Target, replication factor A protein 3 from Petrosaviidae (possibly a single domain of it): MDTSSPAAIVNGEILNKFVGRRVRTVVQVQRNEGGMVFGQSTDGHQLTIKSAMDIPVSHFMEVYGIAEHNQTIRAEVCTDFGPNFDAKAFDGLCKLANDKFKHLFL

Starting binder, a nanobody of 118 residues: ELQLVESGGGLVQAGGSLTVSCAASGFTDNSDIMHWSRQAPGKERELVATIVGNVFTVYADTVKGRFTISRDNAKNTLYLQMNSLKPEDTAMYYCARVDDDDLDVEYWGQGTQVTVSG

Folding the sequences together gives this model.
């Protein structure tokens, strides 16, 4: 259906700037509940992921979805990245992708 | 000594495939933003693919669907699998490691030449 719009790579700090837009992010799972994941972004913000799959606590989950208000994402695709993911490096990538360096790196 | 060494370049016909490798040595930390860039004659260097950890990948639109970046931590090696190669993919290919703090390229390799004929 929508194959033309790339997802913006975001962390918790900048998620609110993308409400209504497709985003791509990583969260560490803190709790699963009935199709929702509550987790922490790579930069320490609390996020709610609706329509998520059940991912083990402490695993990192990649989320493609539509950003909503209140630090919430309605997931379209979730991928389990396992328990070991470099959150600091991901935050670095978010800065590169959304800063004046994006023409060199993304 | 800290080094990035690319290999695997060569001459390949259009439509063909090639894998280039980047061996990393001397690094003792796990800072994990690495990428492949390329530079064609008379052109500016351009980003091709980036990997964060072993799993988060981003590709330039010009290579999406044809190229795959991957990393083998046990071998400290970064890979770029290139499929459906085109003459415009001809370039010197460089791997790079990005500093997490200032986001500049911390280390570059010396490059490996990929030439696509036809």
């Amino acid at each position: 259906m929508d194959t033309s719009s790339p997802a913006a790579i975001v962390n918790g700090e900048i998620l609110n700037k993308f409400v209504g837009r497709r985003v791509r992010t990583v969260v560490q799972v803190q709790r699963n509940e009935g199709g929702m994941v509550f987790g922490q972004s790579t930069d320490g913000h609390q996020l709610t992921i609706k329509s998520a799959m059940d991912i083990p606590v402490s695993h990192f989950m990649e989320v493609y979805g539509i950003a909503e208000h209140n630090q919430t994402i309605r997931a379209e695709v979730c991928t389990d990245f396992g328990p070991n993911f470099d959150a600091k490096a991901f935050d670095g990538l978010c800065k590169l992708a959304n800063d004046k360096f994006k023409h060199l790196f993304l | 000594e800290l080094q990035l060494v690319e290999s695997g370049g060569g001459l390949v016909q259009a439509g063909g495939s090639l894998t280039v490798s980047c061996a990393a040595s001397g690094f003792t930390d796990n800072s994990d933003i690495m990428h492949w860039s390329r530079q064609a004659p008379g052109k500016e260097r351009e980003l091709v693919a980036t990997i964060v950890g072993n799993v988060f990948t981003v590709y330039a639109d010009t290579v999406k669907g044809r190229f795959t970046i991957s990393r083998d931590n046990a071998k400290n090696t970064l890979y770029l699998q290139m499929n459906s190669l085109k003459p415009e993919d001809t370039a010197m290919y460089y791997c790079a490691r990005v500093d997490d703090d200032d986001l500049d390229v911390e280390y570059w390799g010396q490059g490996t030449q990929v030439t696509v004929s036809g």

The site on the target comprised a helical face (K88, A89, F90, G92, L93, K95, L96), strand residues (R24, V26, E62, F81) and loop residues including I9, F85, D86 and F105. The binder's CDR2 lay against a largely hydrophobic patch, CDR1 sat by target D86 and A89, and CDR3 met the helix. Numbering is sequential along each chain and follows no antibody scheme. All structures and outcomes here were computed, and none was verified by experiment. Each variant was compared with the best design up to that point, termed the reference.

In round 1, F56N lowered predicted affinity relative to the reference. In CDR2, F56 had packed against target I9, R24, V26, E62, F81, F85, F90 and L93. The variant could not be placed on the target with confidence. A small, polar amide probably could not fill the mostly nonpolar pocket occupied by the ring.

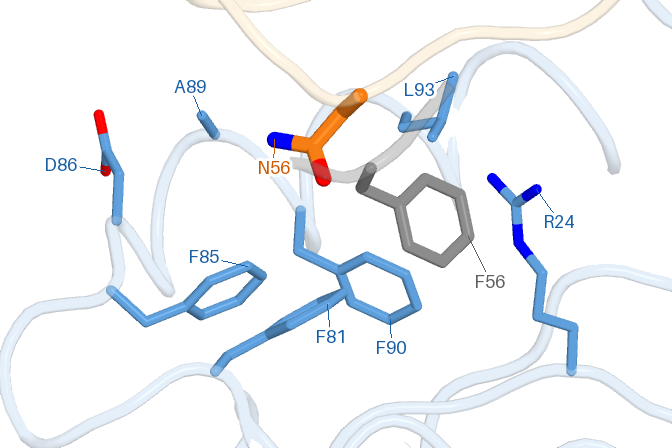
F56N, with the old side chain in gray, the new one in orange, and target residues including R24, F81, F85 and F90 in blue. Only one of the repeated predictions is pictured each time, with dashes for its possible hydrogen bonds; the discussion ignores those that don't recur across predictions.

In round 2, modelled engagement of the target by the D32R variant was about unchanged. In CDR1, D32 had rested against target D86, a like charge. Arginine only grazed that residue, and binder D100 also ceased to lie near it. Relief of repulsion may have been offset by lost packing, and the replacement was not kept.

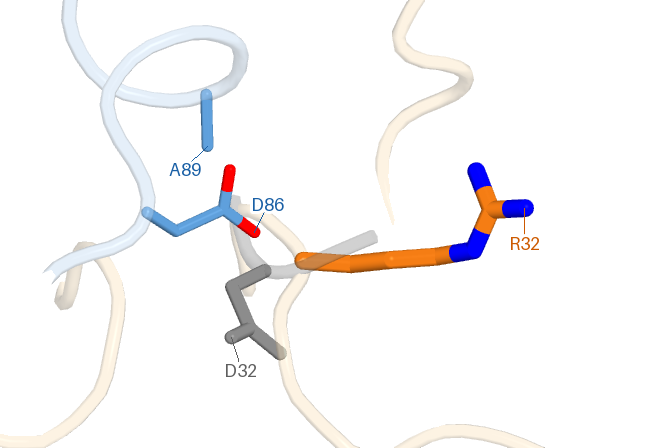
D32R beside target D86 and A89.

Round 3 tested D101E, and the affinity prediction came back about level. In CDR3, D101 had formed a salt bridge with target K88. The longer glutamate preserved the bridge and added packing on the lysine, which suggested that the charge pairing tolerated either length. The reference retained D101.

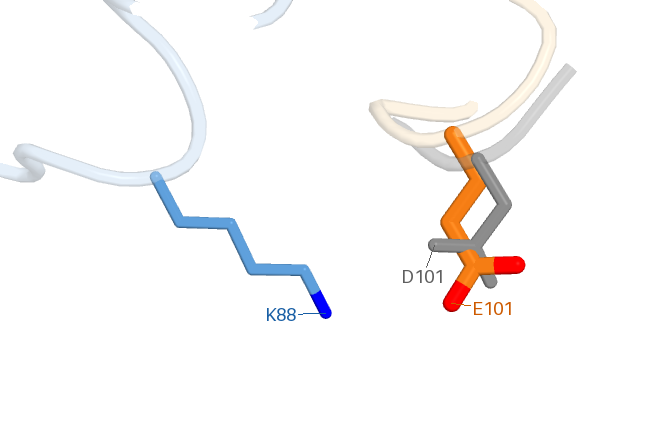
D101E beside target K88.

With F56W, in round 4, the binder was expected to lose affinity. The extensive contacts of F56 gave way to an uncertain binding arrangement. Tryptophan is also aromatic, but its larger double ring may not have fitted among target F81, F85 and F90.

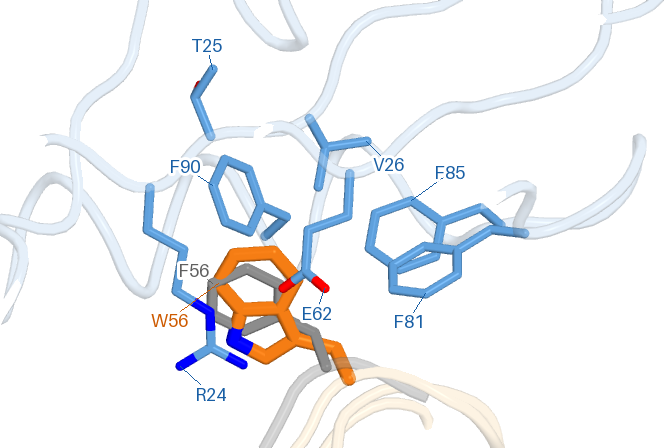
F56W among target R24, V26, E62, F81, F85 and F90.

In round 5, the D32E change hurt predicted binding. No reliable geometry emerged to compare with the contact between binder D32 and target D86. Glutamate kept the negative charge on a longer side chain, possibly adding crowding without relieving repulsion.

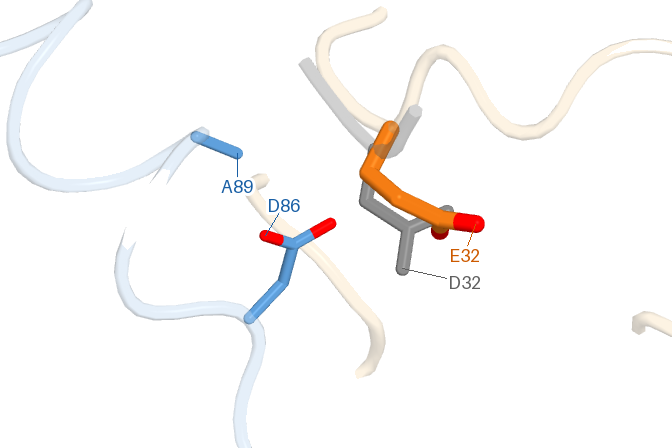
D32E beside target D86 and A89.

For the I33T variant of round 6, computed affinity fell. In CDR1, I33 had packed on A89 of the target helix, whereas the contacts of threonine could not be assigned. A shorter side chain bearing a hydroxyl was probably a poorer cover for this nonpolar surface.

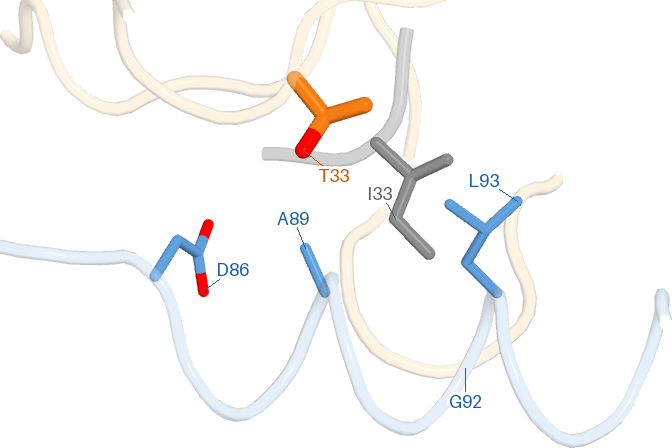
I33T near target D86, A89, G92 and L93.

In round 7, predicted engagement by the V55W variant waned. In CDR2, V55 had lain against target F81 and F85, but with tryptophan the model gave no dependable placement. Although aromatic rings can pack well together, there may have been too little room for one here.

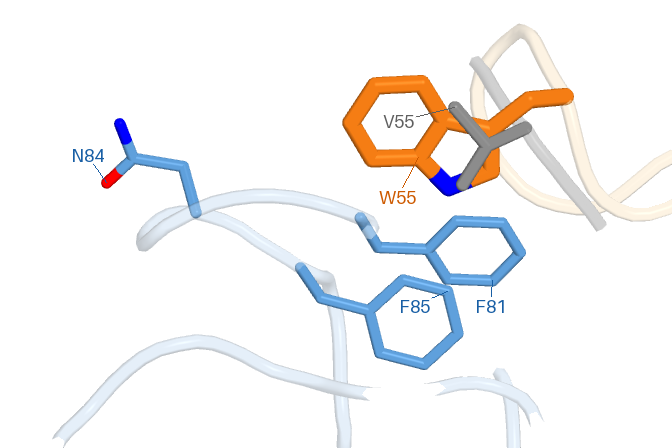
V55W beside target F81, N84 and F85.

Round 8 tested D32L, and the affinity prediction went down. Leucine removed the like charge next to target D86, yet left the binder's position in doubt. Together with arginine and glutamate, it suggested that charge alone did not govern position 32, and that shape and polarity also mattered.

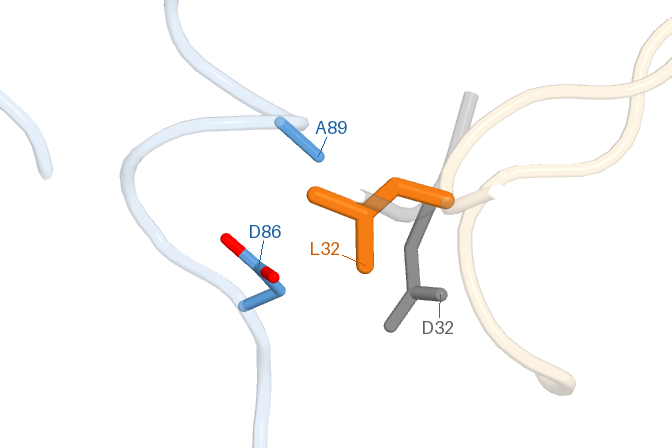
D32L beside target D86 and A89.

With V58M, in round 9, affinity was expected to hold roughly steady. Methionine at this CDR2 position packed on target I9, as valine had. Elsewhere, binder F56 lost contact with target V26 and E62, and binder L103 with target K95. The contacts did not explain why these losses cost so little. The starting design remained the reference.

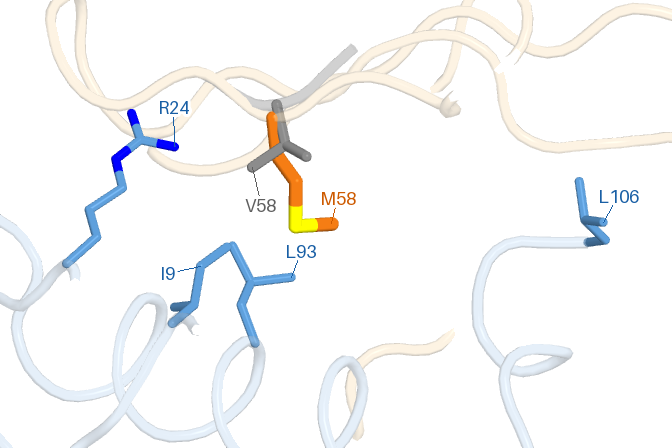
V58M near target I9, R24, L93 and L106.

In round 10, the G53S change helped predicted binding. In CDR2, G53 had made no consistent contact with the target. Serine packed on target F85 and formed a hydrogen bond to the backbone of target D86. Its small polar side chain apparently anchored CDR2 to this loop without adding charge, and the variant became the reference.

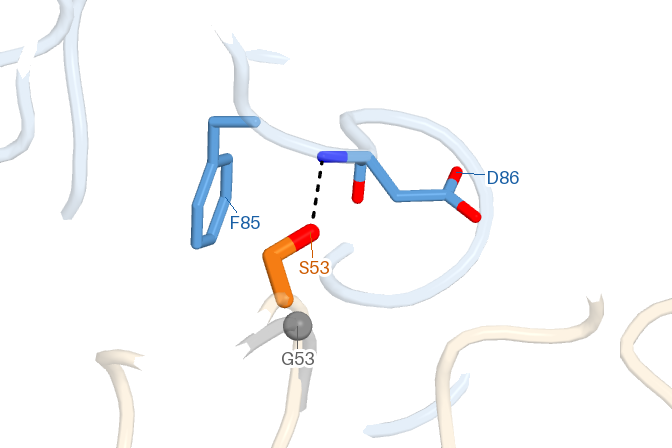
G53S beside target F85 and D86.

For the F56T variant of round 11, computed affinity fell steeply relative to the new reference. No trustworthy arrangement replaced the packing of F56 in the target pocket. Like asparagine, threonine was presumably too short and too polar to stand in for the ring.

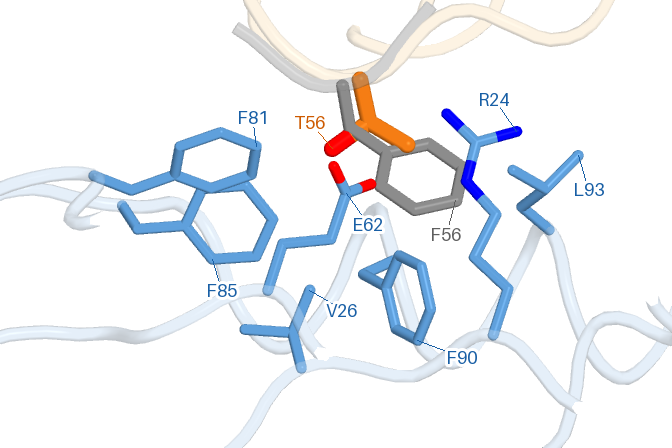
F56T among target R24, V26, E62, F81, F85, F90 and L93.

In round 12, modelled engagement by the V55A variant intensified. Alanine touched target F81 and F85, just as valine had, while binder D100 lost a contact with target A89. These contacts did not account for the gain. Given the tryptophan result, a smaller side chain may have let CDR2 settle more comfortably against the target's rings. V55A was carried forward with G53S.

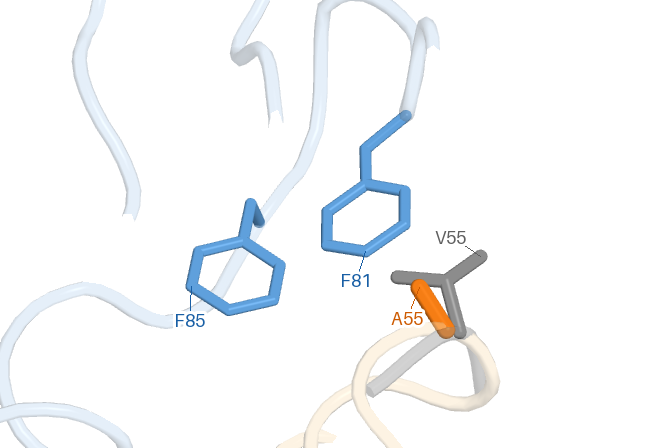
V55A beside target F81 and F85.

Round 13 tested F56W on the G53S+V55A reference, and the affinity prediction dropped sharply. Phenylalanine had kept all its pocket contacts, whereas the tryptophan variant again lacked a well-defined position. Trimming the neighbouring binder residue had evidently not made the larger ring acceptable.

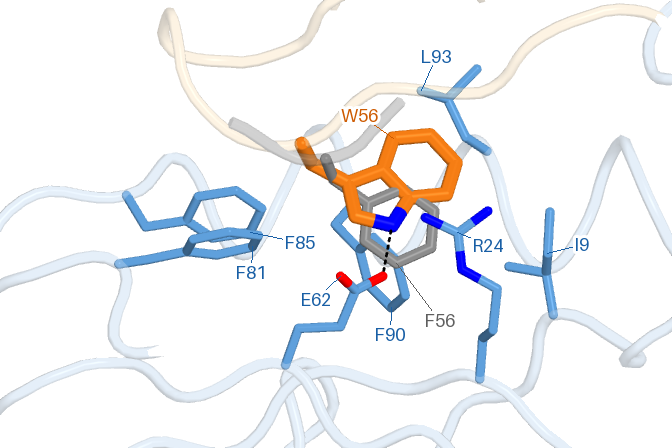
F56W among target I9, R24, E62, F81, F85, F90 and L93.

With V98I, in round 14, affinity was expected to rise. In CDR3, V98 had had no stable contact with the target. Isoleucine, larger by one carbon, reached target L96, and binder I33 gained a contact with target G92. The benefit probably came from fuller nonpolar packing along the helix. V98I joined the reference.

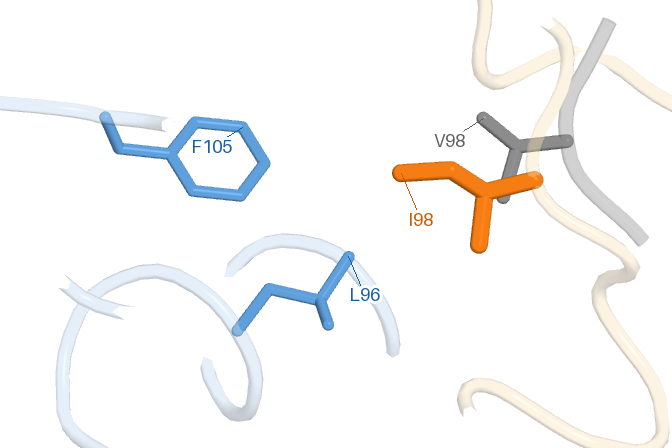
V98I beside target L96 and F105.

In round 15, the F56W change, now made on G53S+V55A+V98I, greatly hurt predicted binding. The pocket contacts of F56 once more gave way to an unresolved arrangement. Added packing in CDR3 seemingly could not compensate for a poor fit in CDR2.

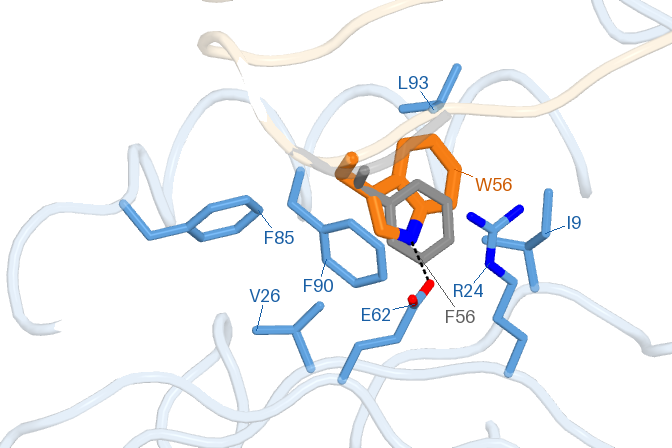
F56W among target I9, R24, V26, E62, F85, F90 and L93.

For the D100A variant of round 16, computed affinity rose. In CDR3, D100 had placed a negative charge near target D86. Alanine removed that charge and packed on target K88 and A89. Reduced repulsion and closer contact with the helix may both have contributed, and the replacement was kept.

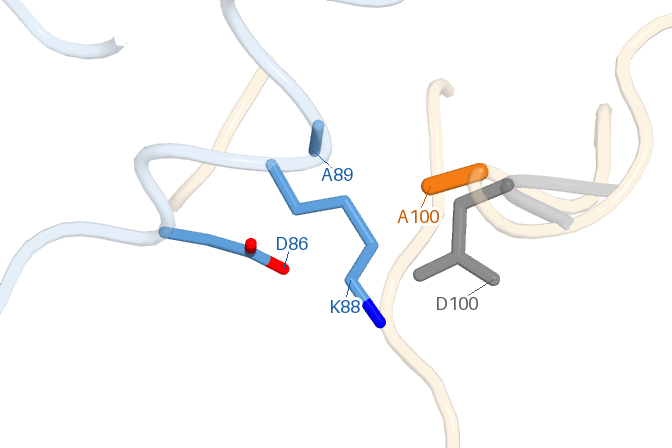
D100A near target D86, K88 and A89.

The best design overall, G53S+V55A+V98I+D100A, was predicted to bind far better than the starting design, with a confidently modelled interface. Its sequence was: ELQLVESGGGLVQAGGSLTVSCAASGFTDNSDIMHWSRQAPGKERELVATIVSNAFTVYADTVKGRFTISRDNAKNTLYLQMNSLKPEDTAMYYCARIDADDLDVEYWGQGTQVTVSG

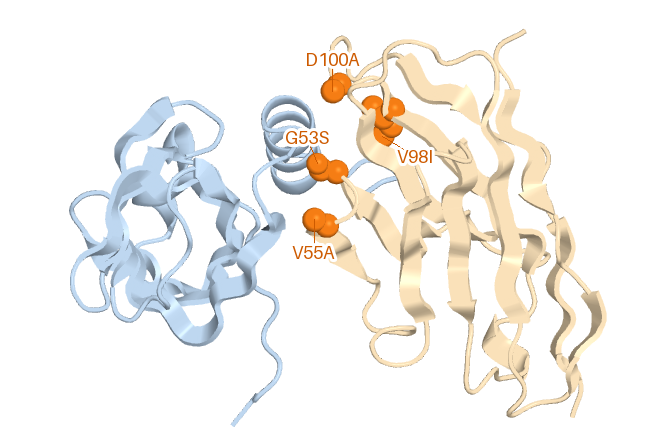
The final complex, with the target in pale blue, the binder in pale orange, and the side chains changed by G53S+V55A+V98I+D100A as orange spheres.

Taken together, the predictions favored an interface centred on binder F56, seated in the pocket lined by target F81, F85, F90 and L93. Beside it they favored serine at binder position 53, bonded to the backbone of target D86, and a small nonpolar residue at 55. Along the target helix they favored aliphatic side chains: I33 against target A89, G92 and L93, I98 against target L96 and F105, and A100 against target K88 and A89. Either acidic residue served at binder position 101 opposite target K88, and either valine or methionine at 58 opposite target I9. Binder V52 and L103 supplied further packing and T57 a backbone hydrogen bond to target R24, although these positions were not varied.

The predictions disfavored small polar residues or tryptophan at binder position 56, bulk at 55, threonine at 33, and aspartate at 100 near target D86. At binder position 32, aspartate and arginine fared about equally, while glutamate and leucine were best avoided.